# Minibinder mutations against a stress-response A/B barrel protein

The target is a stress-response A/B barrel domain-containing protein from Alcaligenaceae.

Target sequence: MFRHIVMLSFHHPLPPGDHDEIVRMCQTIQNELAGVLELRFVTNSSDRAHSYTHAFVADFVDAAAHDEYQQAPAHLPLKQKISTLARQLIVLDYEA

Starting binder: QEEEEEEEENLRQLQEFAREADRQLRKAERRYRRALASSEVSAAEVAALKQQYEFAKQLSQEIRSYQRRPGTHHSSEDIKKFAIMLFL

The predicted pose of the binder on its target:
């Protein structure tokens, strides 16, 4: 199993409508890509989050499935939406 | 001296990002070409793969064009946007 975690900082507080749309995009990607075991968009509840208010938490069958997700046309709408909203990211990838 | 170190870090990141963007472009191009040559891939799937290829091509071109700017015109904010496009 391969785990991909993306901590995100946004330019502005994320409106609830954008949050919900991102959640729906995650569900679409998970439904379309068999190698995606779970893809979640979560709010960071930590007092120590600094500017990283949200994260993607994704589990893949293996590293190859993660690579397919990175290149998948189904992922493109999410990339485009996040690129207009997010200021920066930090990525943690590991095999679980 | 601090500005020099920041510029060197920006250049290193841009080189790394350009290599990754080229890797993504080559893979997207190969997948698109295979789909065009196949009688078993739907028109909708071909169109989706074309979109990914065009996205990867544009991103590679943008990073390469940005690399050619003078280092005083580089900003960490712009480089962070490239990271989002590459690694999300």
């Amino acid at each position: 199993m391969f785990r991909h975690i993306v901590m995100l900082s946004f330019h502005h507080p994320l409106p609830p409508g954008d949050h919900d749309e991102i959640v729906r995009m995650c569900q679409t990607i998970q439904n379309e890509l068999a190698g995606v075991l779970e893809l979640r968009f979560v709010t960071n509840s930590s007092d120590r989050a600094h500017s990283y208010t949200h994260a993607f938490v994704a589990d893949f069958v293996d590293a190859a499935a993660h690579d397919e997700y990175q290149q998948a046309p189904a992922h493109l709408p999410l990339k485009q939406k996040i690129s207009t909203l997010a200021r920066q990211l930090i990525v943690l990838d590991y095999e679980a | 001296q601090e500005e020099e170190e920041e510029e060197e870090e920006n250049l290193r990141q841009l080189q790394e990002f350009a290599r990754e963007a080229d890797r993504q472009l080559r893979k997207a191009e190969r997948r698109y070409r295979r789909a065009l040559a196949s009688s078993e891939v739907s028109a909708a799937e071909v169109a989706a793969l074309k979109q990914q290829y065009e996205f990867a091509k544009q991103l590679s071109q943008e990073i390469r064009s940005y690399q050619r700017r003078p280092g005083t015109h580089h900003s960490s904010e712009d480089i962070k946007k490239f990271a989002i496009m590459l690694f999300l």

All structures and outcomes described here were computed, and none was measured in an experiment.

## The three helices and their target contacts

The first mutant combined F55→Y in binder helix 2 with E77→K in helix 3, and predicted affinity was essentially unchanged. Tyrosine kept the phenylalanine's packing against target L76 and K79 and also reached Q80. Reversing the charge at 77 broke a salt bridge to target R87. That bridge may have mattered little, or the mutations may have offset each other.

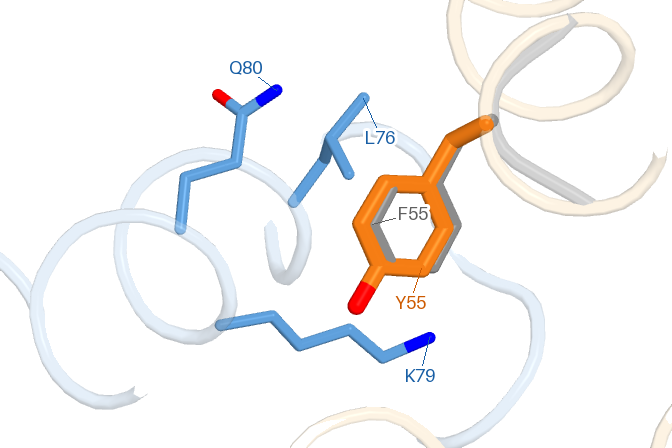
F55→Y beside target L76, K79 and Q80, with the old side chain gray, the new one orange and target residues blue. Dashes in these pictures mark polar contacts in a single prediction; only those that persist from model to model count as bonds in the text.

Pairing R23→Y in helix 1 with F55→Y came out level with the starting design in the prediction. Y23 gave up the arginine's salt bridge and only grazed target D67, while Y55 again added Q80. Binder I84 also picked up target R87 and Q88.

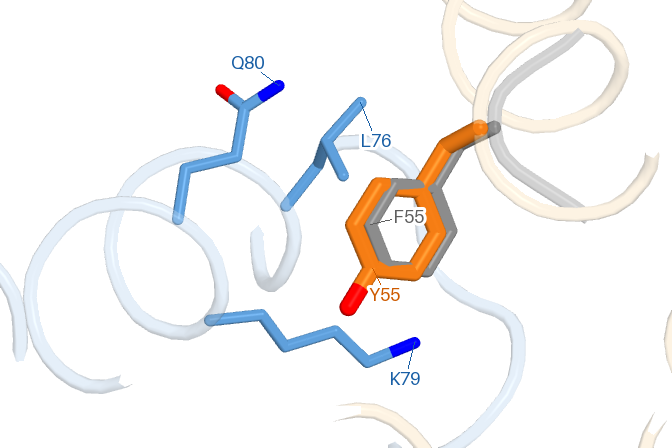
F55→Y with target L76, K79 and Q80.

A83→L, in helix 3, was expected to hurt badly. Both side chains merely brushed target L89, but the binder shifted, losing contacts from its K27 and R31 to target Q71 and from its A48 to target P73. New contacts elsewhere did not compensate. The extra bulk probably did not fit the original arrangement.

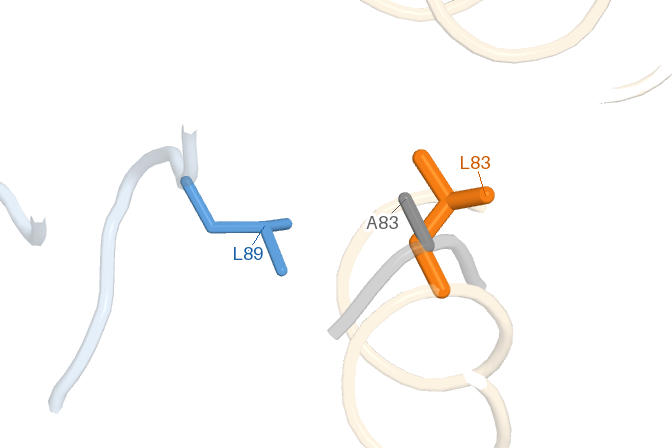
A83→L near target L89.

With A48→I in helix 2, predicted affinity decreased. Isoleucine still lay against target P73, as alanine had, but binder L49 lost that proline, and binder K27 and R31 lost contacts with target Q71. Despite some new contacts at the binder's C-terminal end, a branched side chain seemed too large here.

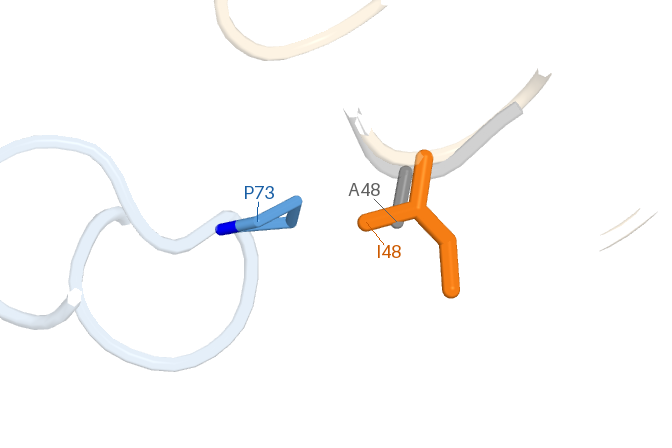
A48→I at target P73, with the old binder overlaid on the new pose.

F55→L made no real difference to predicted binding. Leucine packed against target P73 in place of L76 and K79. Around it, binder Q24 gained a hydrogen bond to target Q71 while K27 and R31 lost contacts there. An aromatic ring at 55 apparently was not essential.

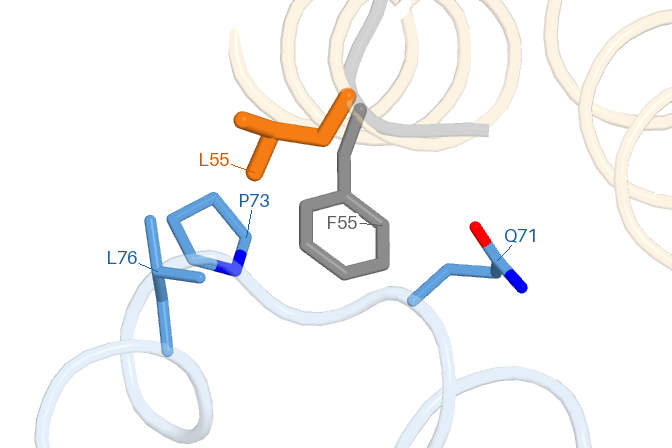
F55→L with target Q71, P73 and L76, the old binder overlaid on the new pose.

## The end of helix 3 and the tail

The helix 3 double mutant A83→H and L86→H came out far behind in the prediction. The original residues had only skimmed target L89 and Q70, respectively, and the mutant could not be placed reliably, so its contacts offered no explanation. The result was consistent with limited room at 83, though either histidine could have been responsible.

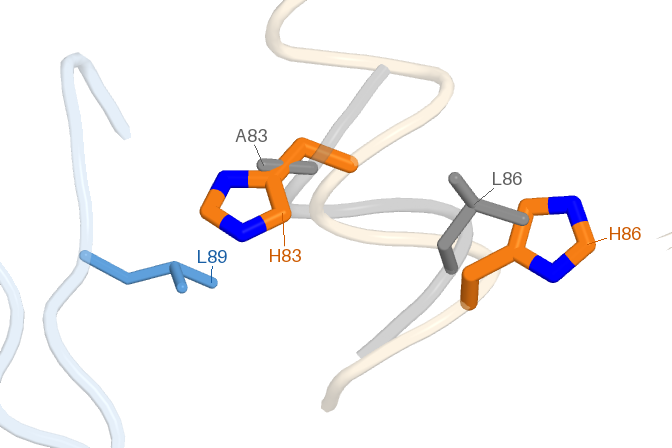
A83→H and L86→H, shown with target L89.

M85→H together with L88→H gave a large predicted loss. Binder L88, the terminal residue, had nestled among target F56, L78, K79 and I82, with its backbone hydrogen-bonded to H4. Histidine kept most of this, lost K79 and added hydrogen bonds to target H75 and Q70. Binder H85 retained methionine's packing on target S83 and added a hydrogen bond. Burying a polar ring in a largely nonpolar pocket may have cost more than those bonds repaid, but the two mutations were not separated.

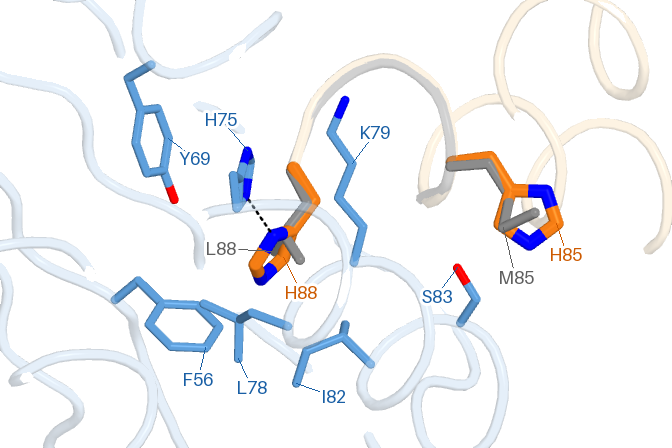
L88→H and M85→H among target F56, Y69, H75, L78, K79, I82 and S83.

For F55→V with M85→L, the predicted affinity held steady. The smaller valine kept target L76 but no longer reached K79, and leucine took over methionine's contact with target S83. Both sites seemed to accept other hydrophobic shapes.

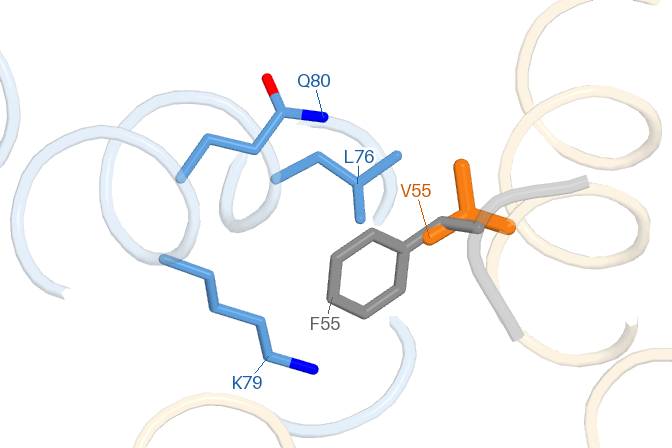
F55→V beside target L76, K79 and Q80.

The I84→N mutant was expected to be a much weaker binder. Isoleucine had extended from helix 3 across target I82, S83, A86 and L89, whereas asparagine held only L89. The amide probably covered this mostly nonpolar patch poorly and was costly to strip of water.

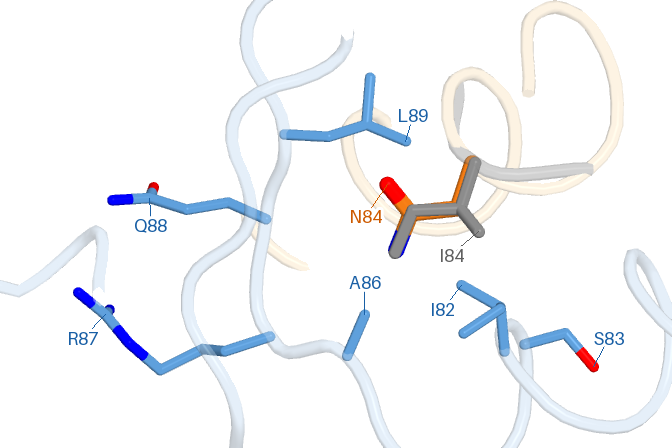
I84→N against target I82, S83, A86, R87, Q88 and L89.

## Around target Q71 and R87

Q52→N, in helix 2, increased predicted affinity. Glutamine had simply rested against target Q71. Asparagine, one methylene shorter, hydrogen-bonded to that residue's backbone and packed against P73, suggesting that the shorter reach positioned its amide better. This mutant replaced the starting design as the current lead.

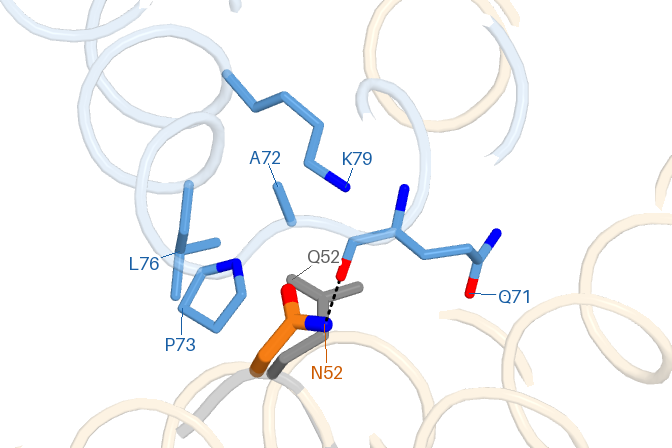
Q52→N with target Q71, A72, P73, L76 and K79.

Adding A48→G and K80→G brought a predicted gain over the current lead. Binder K80 had hydrogen-bonded to and packed against target Q88, but it also put a positive charge near target R87. Glycine removed both the contact and the like-charge pairing, while G48 scarcely met target P73.

Binder L49 and N52 also left P73, but the backbones of binder Q24 and A28 bonded to target Q71, and binder Q51 reached target L76. Less repulsion, closer seating or both could explain the gain, since neither glycine was tested alone. Both were carried forward with N52 in the current lead.

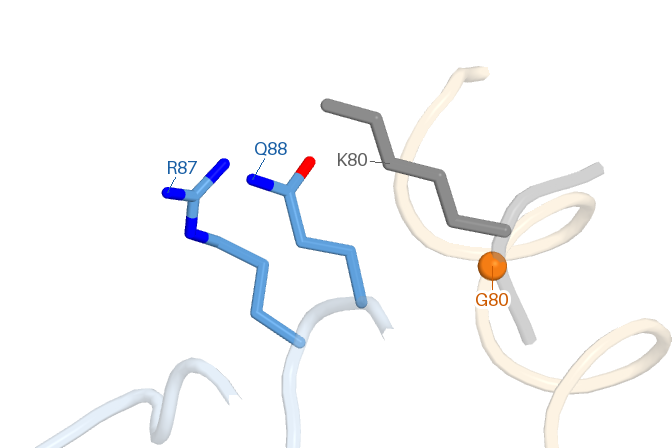
K80→G near target R87 and Q88.

Q24→L, in helix 1, was expected neither to help nor to hurt. The hydrogen bond to target Q71 came from the binder's backbone, so leucine preserved it.

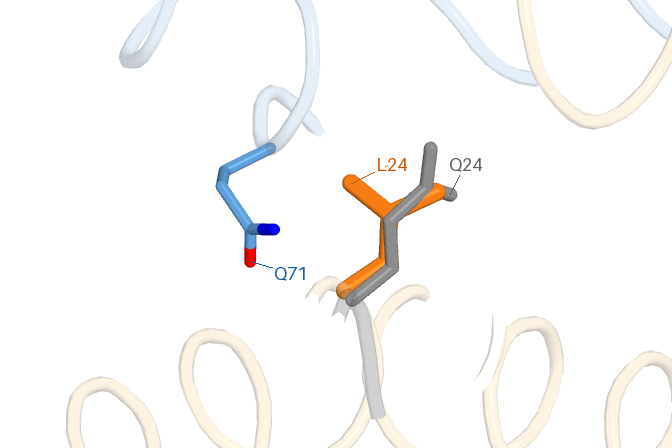
Q24→L beside target Q71.

The prediction for S76→T in helix 3 was about even with the current lead. Neither serine nor threonine made a lasting contact with the target.

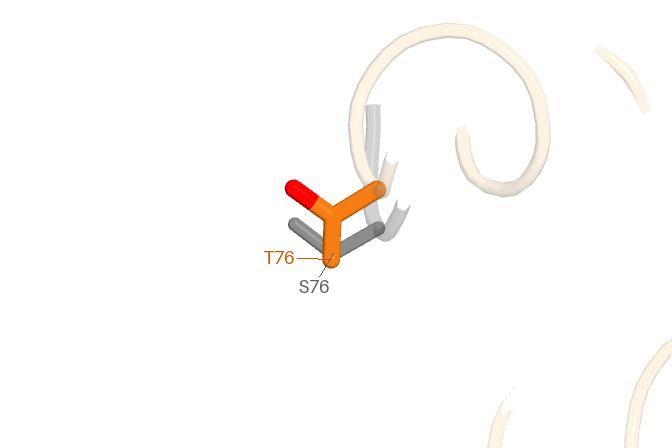
S76→T, with no target residue close enough to be drawn.

K27→L left predicted affinity where it was. Binder K27 had formed salt bridges to target D67 and E68 in the starting design, but in the current lead it only packed against Q71, which leucine could also do.

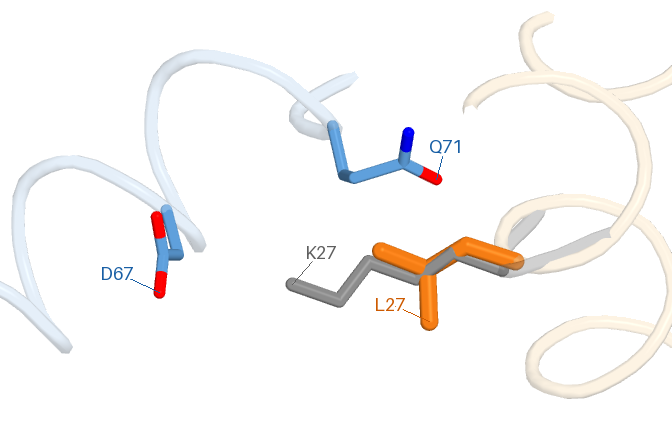
K27→L with target D67 and Q71.

## The tail pocket and the patch around target S83

Combining F87→Y and L88→N sharply decreased predicted affinity. Both rings at binder position 87 touched the target only lightly. N88 kept target K79 and I82 but lost F56 and L78, and its backbone bond moved from target H4 to H75. Binder Q24 and N52 also lost hydrogen bonds to target Q71. A polar residue in the pocket was the likelier cause, though the tyrosine could have contributed.

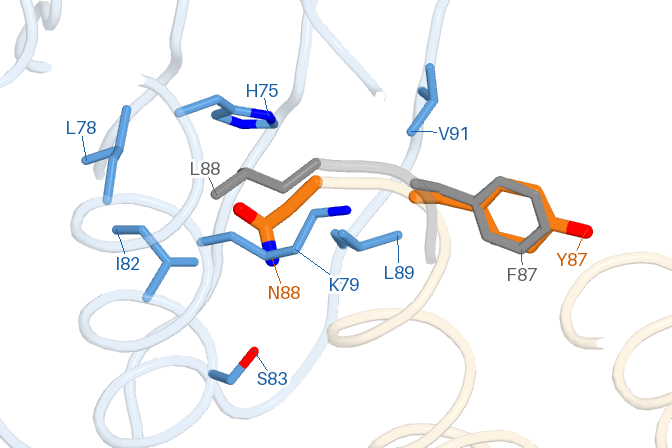
L88→N and F87→Y among target H75, L78, K79, I82, S83, L89 and V91.

R23→K with K81→R was neutral in the prediction. Binder position 23 had no stable target contact before or after, and arginine at 81 loosened the lysine's packing on target S83. Both mutations conserved the positive charge.

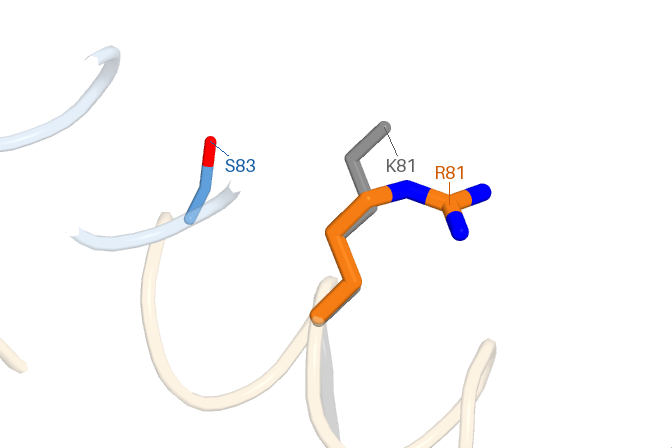
K81→R next to target S83.

A mutant carrying R31→I and L88→V was expected to bind about as well as the current lead. Isoleucine packed against target Q71 as arginine had. Valine lost target L78, K79 and I82, but kept F56 and the backbone bond to H4, and gained one to Y69. Staying nonpolar may have mattered more than filling the pocket.

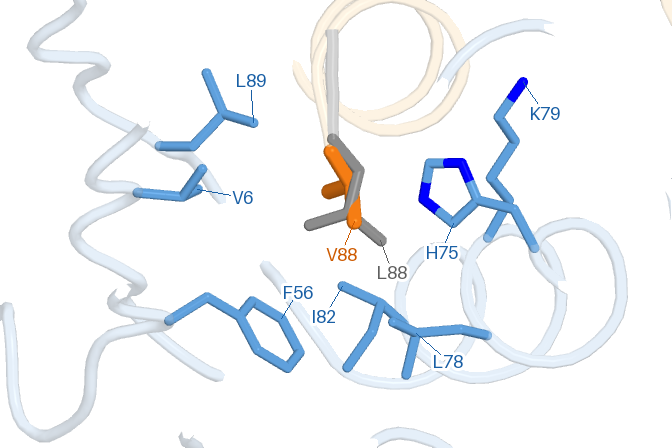
L88→V with target V6, F56, H75, L78, K79, I82 and L89.

K81→H plus I84→M was expected to hurt severely. Histidine largely withdrew from target S83, while methionine kept all of isoleucine's partners and added target R87 and Q88. These contacts did not explain the loss. Isoleucine's rigid, branched shape may have mattered, but the histidine could not be ruled out.

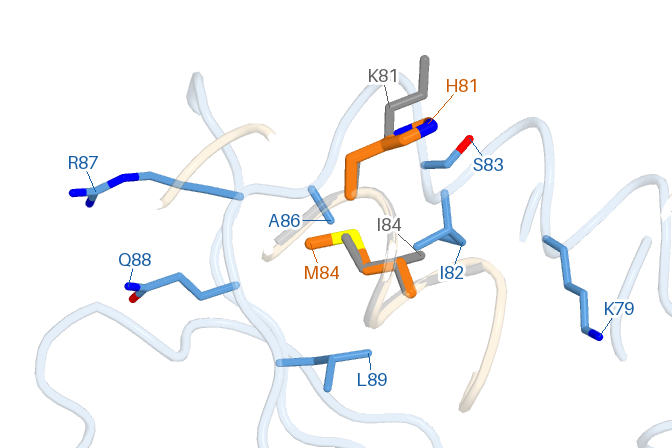
I84→M and K81→H with target K79, I82, S83, A86, R87, Q88 and L89.

L88→Q came out behind in the prediction. Glutamine kept the backbone bond to target H4 and hydrogen-bonded to S83 and the backbone of K79, but lost leucine's packing on F56 and L78. Binder Q24 and N52 again lost bonds to target Q71. As a lone mutation, it supported the inference that this pocket preferred a hydrocarbon side chain to extra hydrogen bonds.

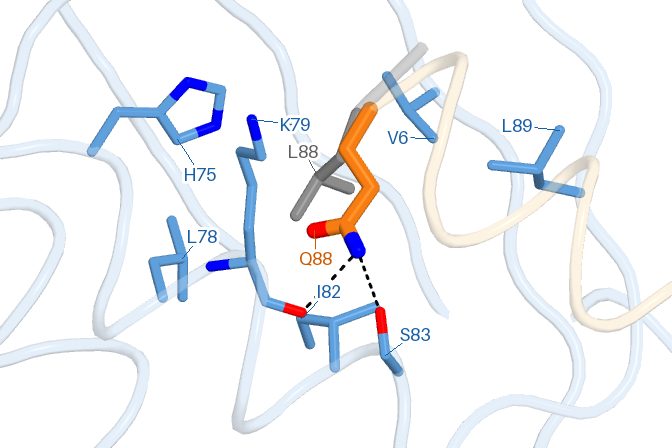
L88→Q among target V6, H75, L78, K79, I82, S83 and L89.

## The whole interface

The best design carried A48→G, Q52→N and K80→G. It had a confidently modelled interface and was expected to be a much stronger binder than the starting design.

Final binder: QEEEEEEEENLRQLQEFAREADRQLRKAERRYRRALASSEVSAAEVAGLKQNYEFAKQLSQEIRSYQRRPGTHHSSEDIGKFAIMLFL

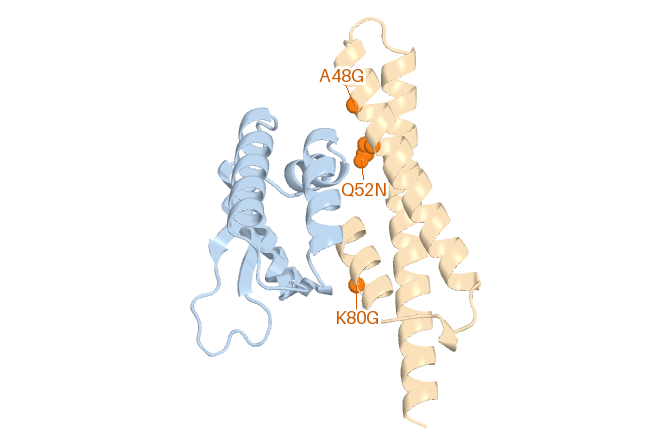
The final complex, with the target pale blue, the binder pale orange and the mutated side chains as orange spheres.

The predictions favored two hydrophobic anchors on the binder: isoleucine at 84, against target I82, A86 and L89, and leucine or possibly valine at 88, against target F56 with a backbone bond to H4. At the other side of the interface, they favored asparagine at binder position 52, hydrogen-bonded to target Q71 alongside backbone bonds from helix 1.

Small residues were preferred at binder positions 48 and 83, with glycine at 48 and 80 favored as a pair. Binder position 55 accepted various aromatic or aliphatic side chains, and the starting salt bridges appeared dispensable. The things to avoid, going by the predictions, were polar residues at binder positions 84 and 88, bulk at 48 or 83, and possibly a positive charge at 80 facing target R87.